# Designing an antibody Fv against a Streptomyces zinc ribbon protein

The target is a zinc ribbon domain-containing protein from Streptomyces.

Target sequence: MSGFSRTVAGAPAVFRAGCPDCRSRFVLAAAALRLVMGASDRTTFYSFSCPDCGSSVRKPAGERIVELLTHGGVRTLRLHSTV

Starting Fv, with heavy (H:) and light (L:) chains each numbered sequentially: VH: EVQLQESGPSLVKPSQTLSLTCSVTGDSIRLRLWSWIRKFPGNKLEYMGYINADDFTSYHPSLKSRISITRDTSKNQYYLQLNSVTTEDTATYYCARSVPAYWGQGTSVTVSS VL: DIVLTQSPATLSVTPGDSVSLSCRASQSIYSLLHWYQQKSHESPRLLIKYASTLVSGIPSRFSGSGSGTDFTLSINSVETEDFGMYFCQQNVAFPQTFGGGTKLEIK

Predicted starting complex, target first:
């Protein structure tokens, strides 16, 4: 289970995270994450590749996580299948 | 245990396309990030790019117009294609898992007439 | 791009000496720095991740320290198998960049 915290205000943010596959824990720079915005909270998630083993990790992103990641400078991809 | 093995030509002529294969055993390529890195004469290392589990690719800006990284999950292989090579592309090429990388053994490629 | 400057370029030592290798970043990379060893005719091997975390299977004579812009790889009592090239790598920004390397050689 990964947790988030922002360690430096006003500078590029770093985030604490973990990998459920290899169980390692680490710090990620904002460039290592993506925020995928769906039509609802159920379809909104963040993702990254584990720096230790390379596994793709996806986790749900509620409003607080979206705000944290957006303010931390994480790139956002919007899903367009809602049409 | 995971093993990565590079294969391909050791000699390529200028203006041709360099094509390399990374064969992976002991791990499935489908669920992970896979990289290509090269080491020039003089020990300079360059991270060329990657392909991740979602088939997203990212490439070094200086190579963006001529590089392609692809994969074939049924063969458990991923590939490097580098178009329009020059002698400055002479290097040892490594496939690697993730960042920090777990490296293959490397393959030496010379670009020469 | 983030530039990593390694020093010295070459370090000549006798087995049993203790040594320190330097890597300096052009901007803060926090602790997102990794150290690799590459011996002749071998692929790079990850030694230290996240500045100070020793990789499983790497001898305890290797250690890493530093954060921000200044980082050090230390080898306590160099052994003959330790001679070769050492590279640092940052993982803060794409493209990930490497230092120019330090050659550790026998005196």
């Amino acid at each position: 289970m990964s947790g988030f915290s922002r360690t430096v205000a006003g500078a590029p943010a770093v985030f604490r995270a973990g990998c459920p596959d290899c169980r390692s824990r680490f710090v990620l720079a904002a460039a290592a994450l993506r925020l995928v915005m769906g039509a609802s909270d159920r379809t909104t998630f963040y993702s990254f590749s584990c720096p230790d083993c390379g596994s793709s990790v996806r986790k749900p992103a509620g409003e607080r996580i979206v705000e944290l990641l957006t303010h931390g400078g994480v790139r956002t991809l919007r899903l367009h299948s809602t049409v | 245990e995971v093993q990565l093995q590079e294969s391909g030509p050791s000699l390529v002529k200028p203006s041709q396309t360099l094509s390399l294969t990374c064969s992976v055993t002991g791990d499935s390529i489908r669920l992970r990030l896979w990289s290509w890195i090269r080491k020039f004469p003089g020990n300079k290392l360059e991270y060329m790019g990657y392909i991740n589990a979602d088939d997203f690719t990212s490439y070094h800006p200086s190579l963006k117009s001529r590089i392609s990284i692809t994969r074939d999950t049924s063969k458990n292989q991923y590939y490097l294609q580098l178009n329009s090579v020059t002698t400055e592309d002479t290097a040892t090429y490594y496939c690697a898992r993730s960042v920090p990388a777990y490296w293959g053994q490397g393959t030496s490629v010379t670009v020469s007439s | 791009d983030i530039v990593l400057t390694q020093s010295p370029a070459t370090l000549s030592v006798t087995p049993g000496d203790s040594v320190s290798l330097s890597c300096r970043a052009s901007q803060s990379i926090y602790s997102l720095l990794h150290w690799y060893q590459q011996k002749s005719h071998e692929s790079p091997r990850l030694l230290i991740k996240y500045a100070s975390t020793l990789v499983s299977g790497i001898p305890s004579r290797f250690s890493g320290s530093g954060s921000g812009t200044d980082f050090t790889l230390s080898i306590n009592s160099v052994e003959t198998e330790d001679f070769g090239m050492y590279f640092c790598q940052q993982n803060v920004a794409f493209p990930q960049t490497f230092g120019g390397g330090t050659k550790l050689e026998i005196k």

All structures and shifts in binding here come from computation, not from experiment.

## Mutant 1

Q: What do H:Y50W and H:D54Y do to the starting design?

A: The modelled interface deteriorates sharply. H:Y50 only grazes target R34, but H:D54 forms a salt bridge with target R58, which a neutral tyrosine cannot keep. Lost charge or added bulk could be responsible, though the mutant has no reliable pose to inspect.

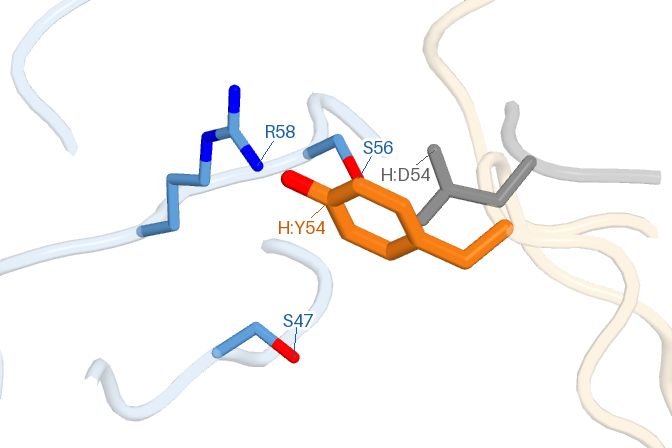
H:D54Y beside target S47, S56 and R58, with the old side chain in gray, the new in orange and target residues in blue. The close-ups each come from a single predicted structure, whose polar contacts are dashed; the description keeps to bonds found in a majority of the models.

## Mutant 2

Q: How does the starting design respond to H:L33F and H:P100R?

A: The pair is predicted to diminish binding. H:L33 rests against target S49 and shares a backbone hydrogen bond with target G54, while H:P100 has no steady contact. The new pose is uncertain, but phenylalanine may crowd the site, or removing proline may loosen CDR-H3.

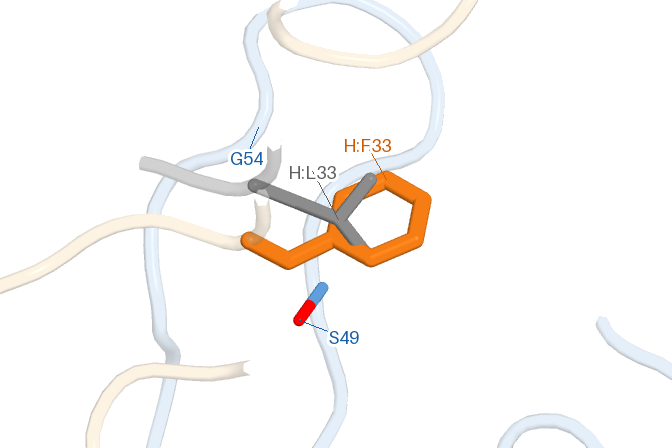
H:L33F with target S49 and G54.

## Mutant 3

Q: What happens when H:R32I accompanies H:Y50W?

A: Predicted binding diminishes greatly. H:R32 lies against target G54 and hydrogen-bonds to target S55 and the C53 backbone, bonds that an isoleucine side chain cannot make. With no trustworthy pose, the tryptophan near target R34 is also a suspect.

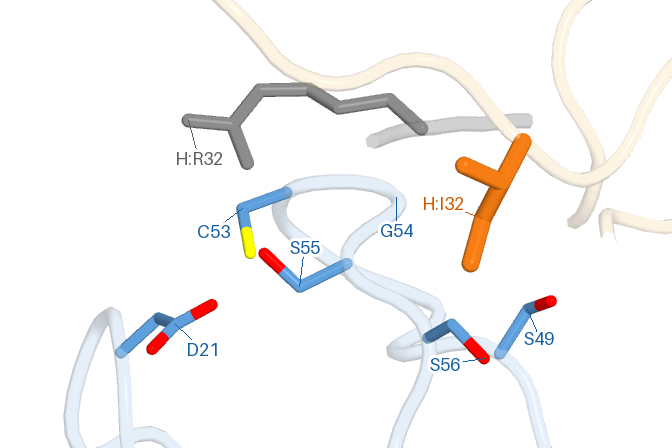
H:R32I among target D21, C53, G54 and S55.

## Mutant 4

Q: What about two tyrosines in CDR-H3, H:S98Y and H:V99Y?

A: They are predicted to diminish binding severely. The small H:S98 hydrogen-bonds to the target backbone at C50 and P51, and H:V99 brushes target P51. A ring may not fit where serine sits, although the mutant cannot be placed with confidence.

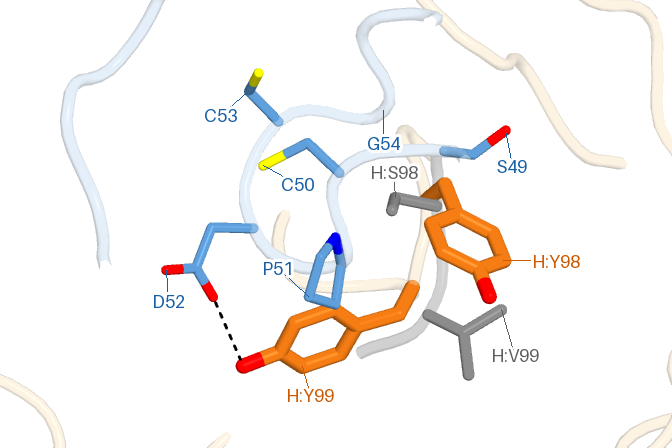
H:S98Y and H:V99Y along target S49 to G54.

## Mutant 5

Q: How do H:R32Y and H:Y50L fare?

A: The modelled interface deteriorates badly, so the starting design remains the current lead. No dependable pose emerges. Leucine replaces only a faint contact with target R34, whereas the rigid tyrosine may fail to reproduce arginine's bonds to target C53 and S55.

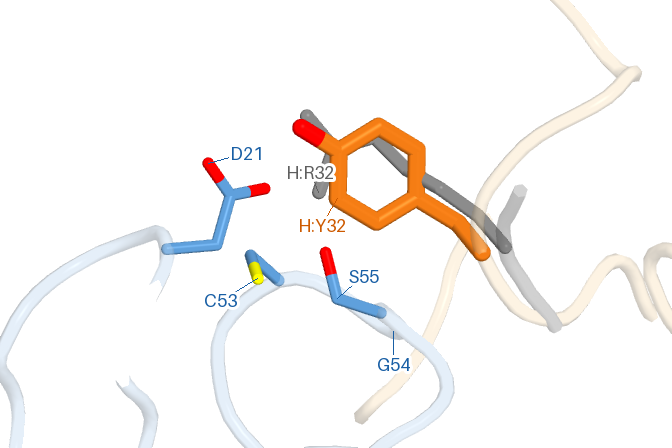
H:R32Y, laid onto the earlier pose, near target D21, C53, G54 and S55.

## Mutant 6

Q: What comes of pairing H:L31F with H:D54Y?

A: Binding is predicted to diminish. H:F31 keeps the backbone hydrogen bond to target S56, which needs no particular side chain. H:Y54 trades the salt bridge with target R58 for a hydrogen bond to target S56, probably a poor exchange.

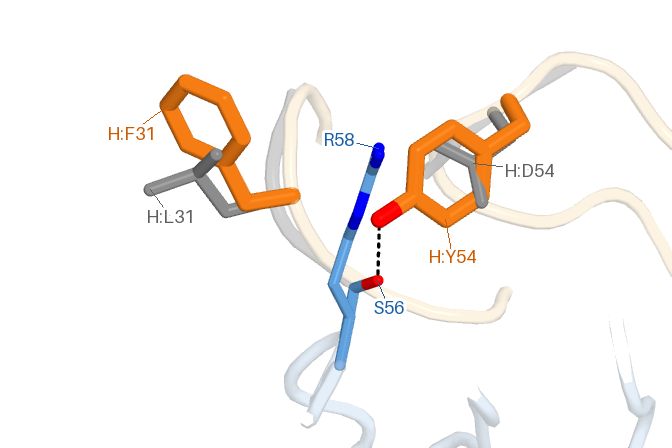
H:L31F and H:D54Y with target S56 and R58.

## Mutant 7

Q: What is the effect of H:A101T and L:Y30V?

A: The modelled interface improves, and this becomes the current lead. Where alanine has no steady contact, H:T101 presses against target D52 and hydrogen-bonds to its backbone. L:V30 gives up tyrosine's hydrogen bond to the target P12 backbone but nestles against target P12 and V14, a nonpolar patch suited to valine. Nearby, L:L32 gains contact with target A29. Either substitution could supply the benefit.

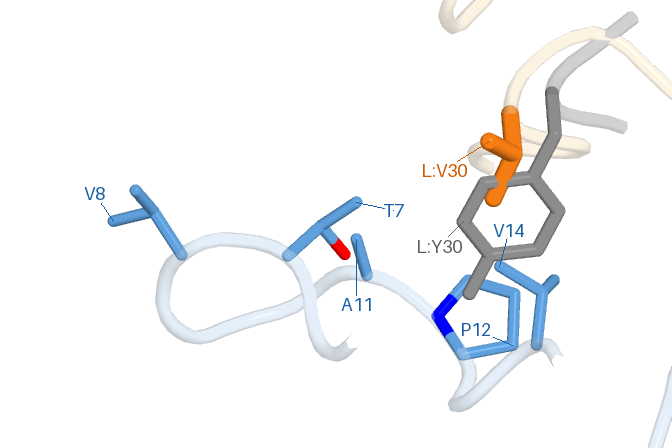
L:Y30V beside target A11, P12 and V14.

## Mutant 8

Q: How does the current lead take H:R32K and H:A53Y?

A: Its modelled interface deteriorates steeply. In the lead, H:R32 lies against target C53 and G54, and H:A53 skims target S56. Lysine keeps the charge but lacks arginine's flat guanidinium group, and tyrosine adds bulk. Either might explain why no convincing pose appears.

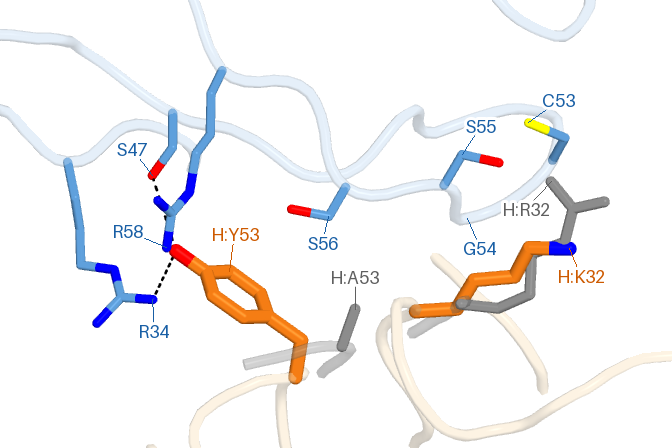
H:R32K and H:A53Y near target C53, G54, S55 and S56.

## Mutant 9

Q: What follows from H:D54G and L:K49L?

A: Predicted binding diminishes sharply, and the pose is unresolved. In this lead H:D54 only grazes target S56, while the framework residue L:K49 forms a salt bridge with target D52. Losing that charge pair is a plausible cause, though glycine could also slacken CDR-H2.

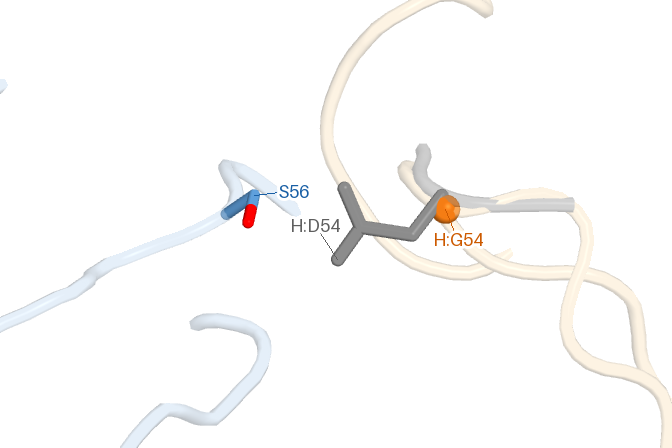
H:D54G, superimposed on the earlier pose, beside target S56.

## Mutant 10

Q: Where do H:V99Y and L:L32I take the design?

A: They are predicted to boost binding, and both join the current lead. Their own contacts do not explain it: H:Y99 only brushes target S49 and P51, where valine sits against P51, and L:I32 keeps target V27 and A29 but loses L28. The gain may be indirect, since H:R32 acquires a salt bridge with target D21. Tyrosine's acceptance here also points to H:S98Y as the likelier problem in mutant 4.

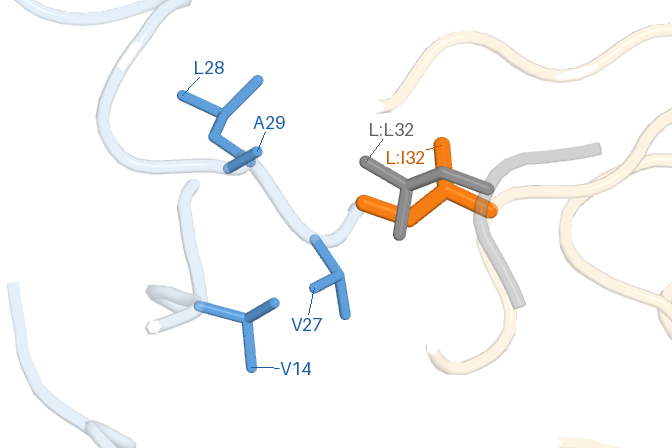
L:L32I with target V14, V27, L28 and A29.

## Mutant 11

Q: What do H:A53L and H:T101S bring?

A: Predicted binding holds about level, and the lead stays. H:S101 keeps threonine's contacts with target D52, so the methyl group seems dispensable, and H:L53 settles against target S56. New contacts with target S49, P51 and V27 may be offset by losing H:D54's salt bridge to target R58 and H:R97's hydrogen bond to target C53.

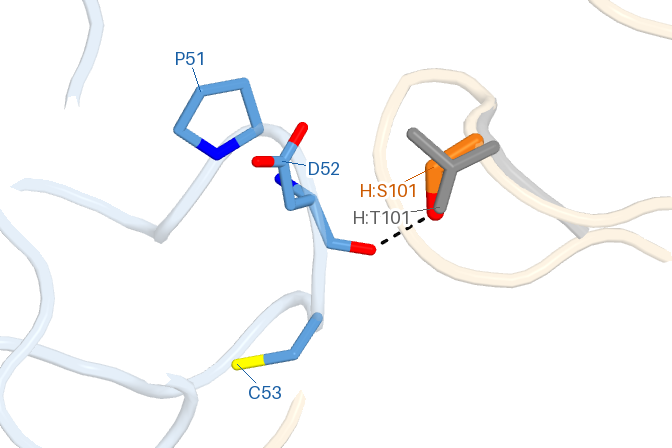
H:T101S next to target P51, D52 and C53.

## Mutant 12

Q: How do H:Y99W and L:Y50L play out?

A: The modelled interface deteriorates greatly. H:W99 rests on target P51, but L:L50 loses tyrosine's contact with target F26. L:V30 also lets go of target P12 and V14, and L:I32 of target A29, suggesting that the aromatic contact helps seat the light chain.

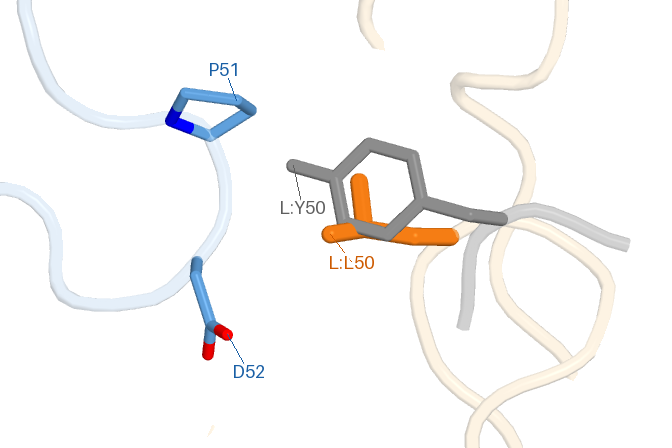
L:Y50L near target P51 and D52, with the old binder laid onto the new pose.

## Mutant 13

Q: What if two side chains shrink, through H:L31A and L:S28G?

A: The modelled interface is about as good as before, and neither substitution is kept. H:A31 retains the backbone hydrogen bond with target S56. L:G28 loses serine's contact with target A11, which appears to count for little.

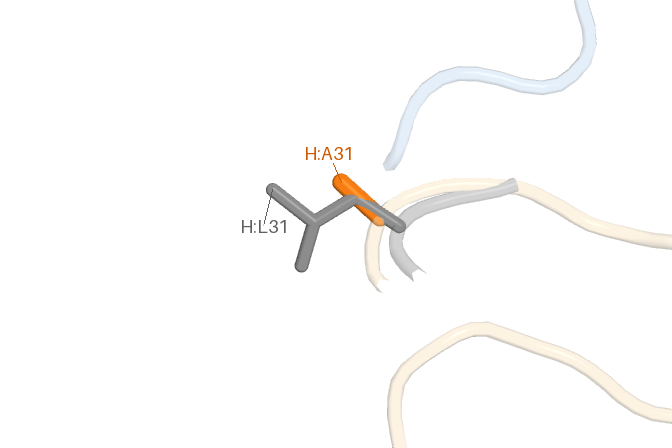
H:L31A, with no target residue close enough to be drawn.

## Mutant 14

Q: What results from H:R32S with L:I32Y?

A: These are predicted to diminish binding drastically, leaving no reliable pose. Serine cannot form arginine's salt bridge to target D21 and is probably too short to span target C53 to S55. Tyrosine may also be too large for isoleucine's place against target V27 and A29.

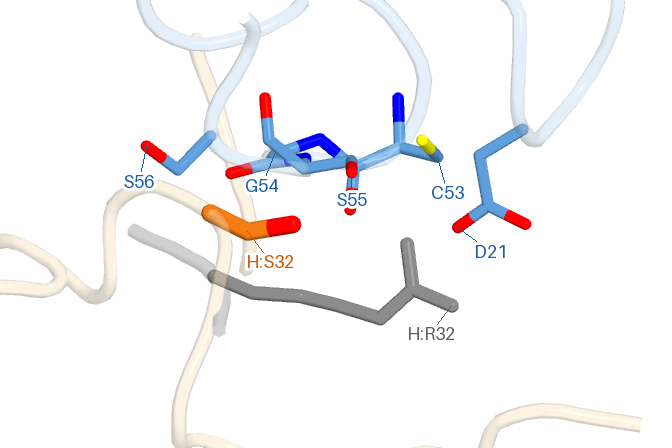
H:R32S, overlaid on the earlier pose, with target D21 and C53 to S56.

## Mutant 15

Q: How do two acidic substitutions, H:N52D and L:F94E, perform?

A: The modelled interface improves, making this the current lead. H:N52 hardly reaches target S49 and L:F94 has no steady partner, whereas H:D52 forms a salt bridge with target R34 and L:E94 another with target R75. H:F56 also comes to rest on target R34. Matching these arginines with negative charges likely helps, though the two contributions cannot be separated.

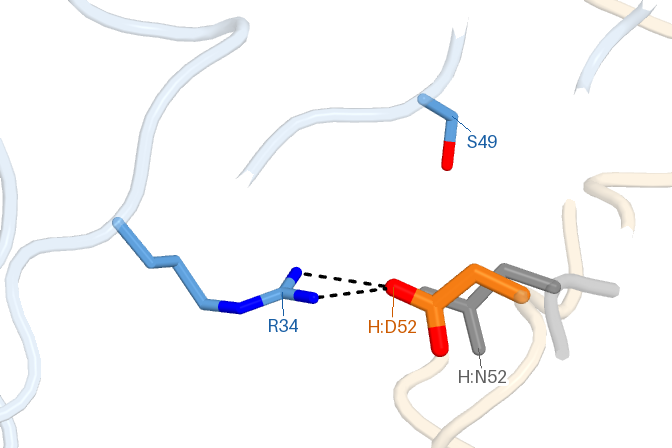
H:N52D with target R34 and S49.

## Mutant 16

Q: What do H:R97Y and L:S28V do to this lead?

A: Predicted binding diminishes steeply, with no credible pose. H:R97 lies against target C53 and hydrogen-bonds to its backbone, while L:S28 touches target A11. That second contact seems expendable in mutant 13, so the arginine is the likelier loss, though valine could cause its own crowding.

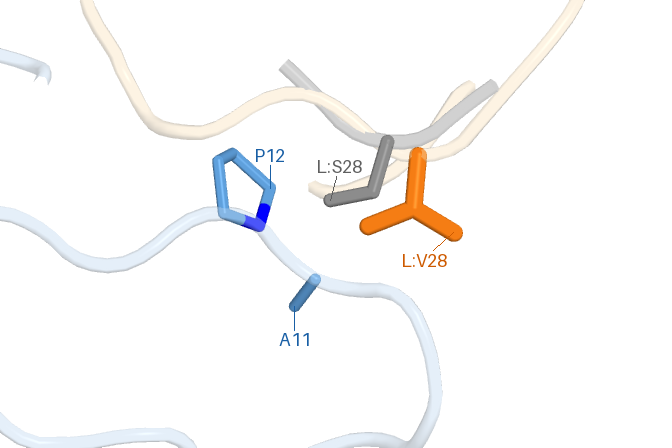
L:S28V, laid onto the earlier pose, beside target A11 and P12.

## Mutant 17

Q: How does the design respond to H:D54P and H:S98N?

A: The modelled interface deteriorates severely, and the pose becomes uncertain. Proline removes the charge that pairs with target R58 and constrains the loop. Asparagine may be too long to copy serine's hydrogen bonds to the target backbone at C50 and P51.

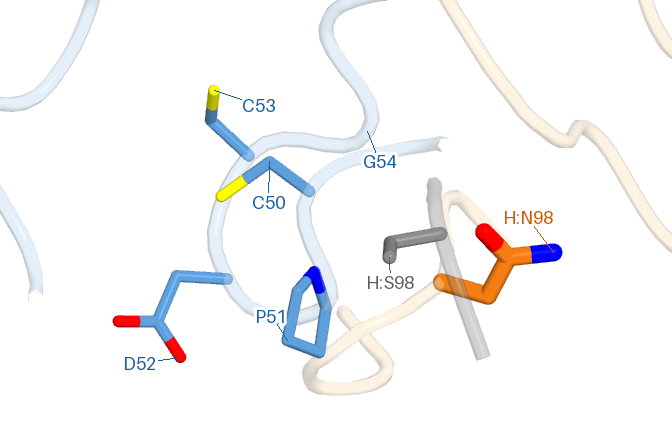
H:S98N, superimposed on the earlier pose, along target C50 to G54.

## Mutant 18

Q: What about the leucines of L:I32L and L:N91L?

A: Predicted binding is essentially unchanged, and the lead stands. L:L32 regains target L28 alongside V27 and A29, while L:L91, like the asparagine it replaces, merely skims target A29. Leucine and isoleucine both appear to suit this nonpolar surface.

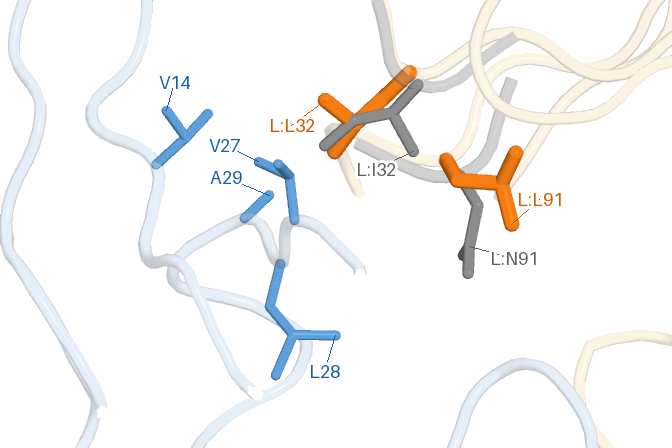
L:I32L and L:N91L facing target V14, V27, L28 and A29.

## The final design

The best design overall is mutant 15, which carries H:N52D, H:V99Y, H:A101T, L:Y30V, L:L32I and L:F94E. It is predicted to bind far better than the start, with moderate confidence in the modelled interface.

Final sequence: VH: EVQLQESGPSLVKPSQTLSLTCSVTGDSIRLRLWSWIRKFPGNKLEYMGYIDADDFTSYHPSLKSRISITRDTSKNQYYLQLNSVTTEDTATYYCARSYPTYWGQGTSVTVSS VL: DIVLTQSPATLSVTPGDSVSLSCRASQSIVSILHWYQQKSHESPRLLIKYASTLVSGIPSRFSGSGSGTDFTLSINSVETEDFGMYFCQQNVAEPQTFGGGTKLEIK

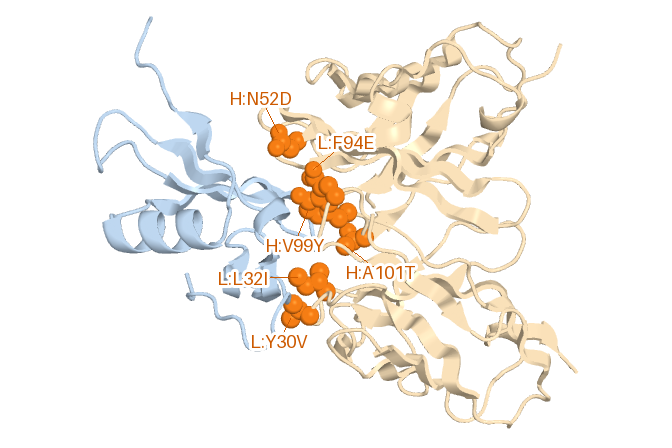
The final complex, with the target in pale blue, the binder in pale orange and side chains that differ from the start as orange spheres.

## What this target wants

The predictions favor a heavy chain that hydrogen-bonds to the target backbone from C50 to S56. H:L31 and H:L33 do so through their own backbones, supported by the arginines H:R32 and H:R97, the small H:S98, and threonine or serine at H:101.

Around that core, the models favor complementary charges: H:D52, H:D54 and L:E94 opposite target R34, R58 and R75, and H:R32 and L:K49 opposite target D21 and D52. The nonpolar surface seems to suit valine at L:30 against target P12 and V14, isoleucine or leucine at L:32 against target V27 and A29, and an aromatic ring at L:50 against target F26.

Because substitutions come in pairs, advice on any single position is an inference. Still, the predictions argue against replacing H:R32 or H:R97, enlarging H:L33, H:Y50 or H:S98, removing the charge of H:D54 or L:K49, or giving up the ring of L:Y50.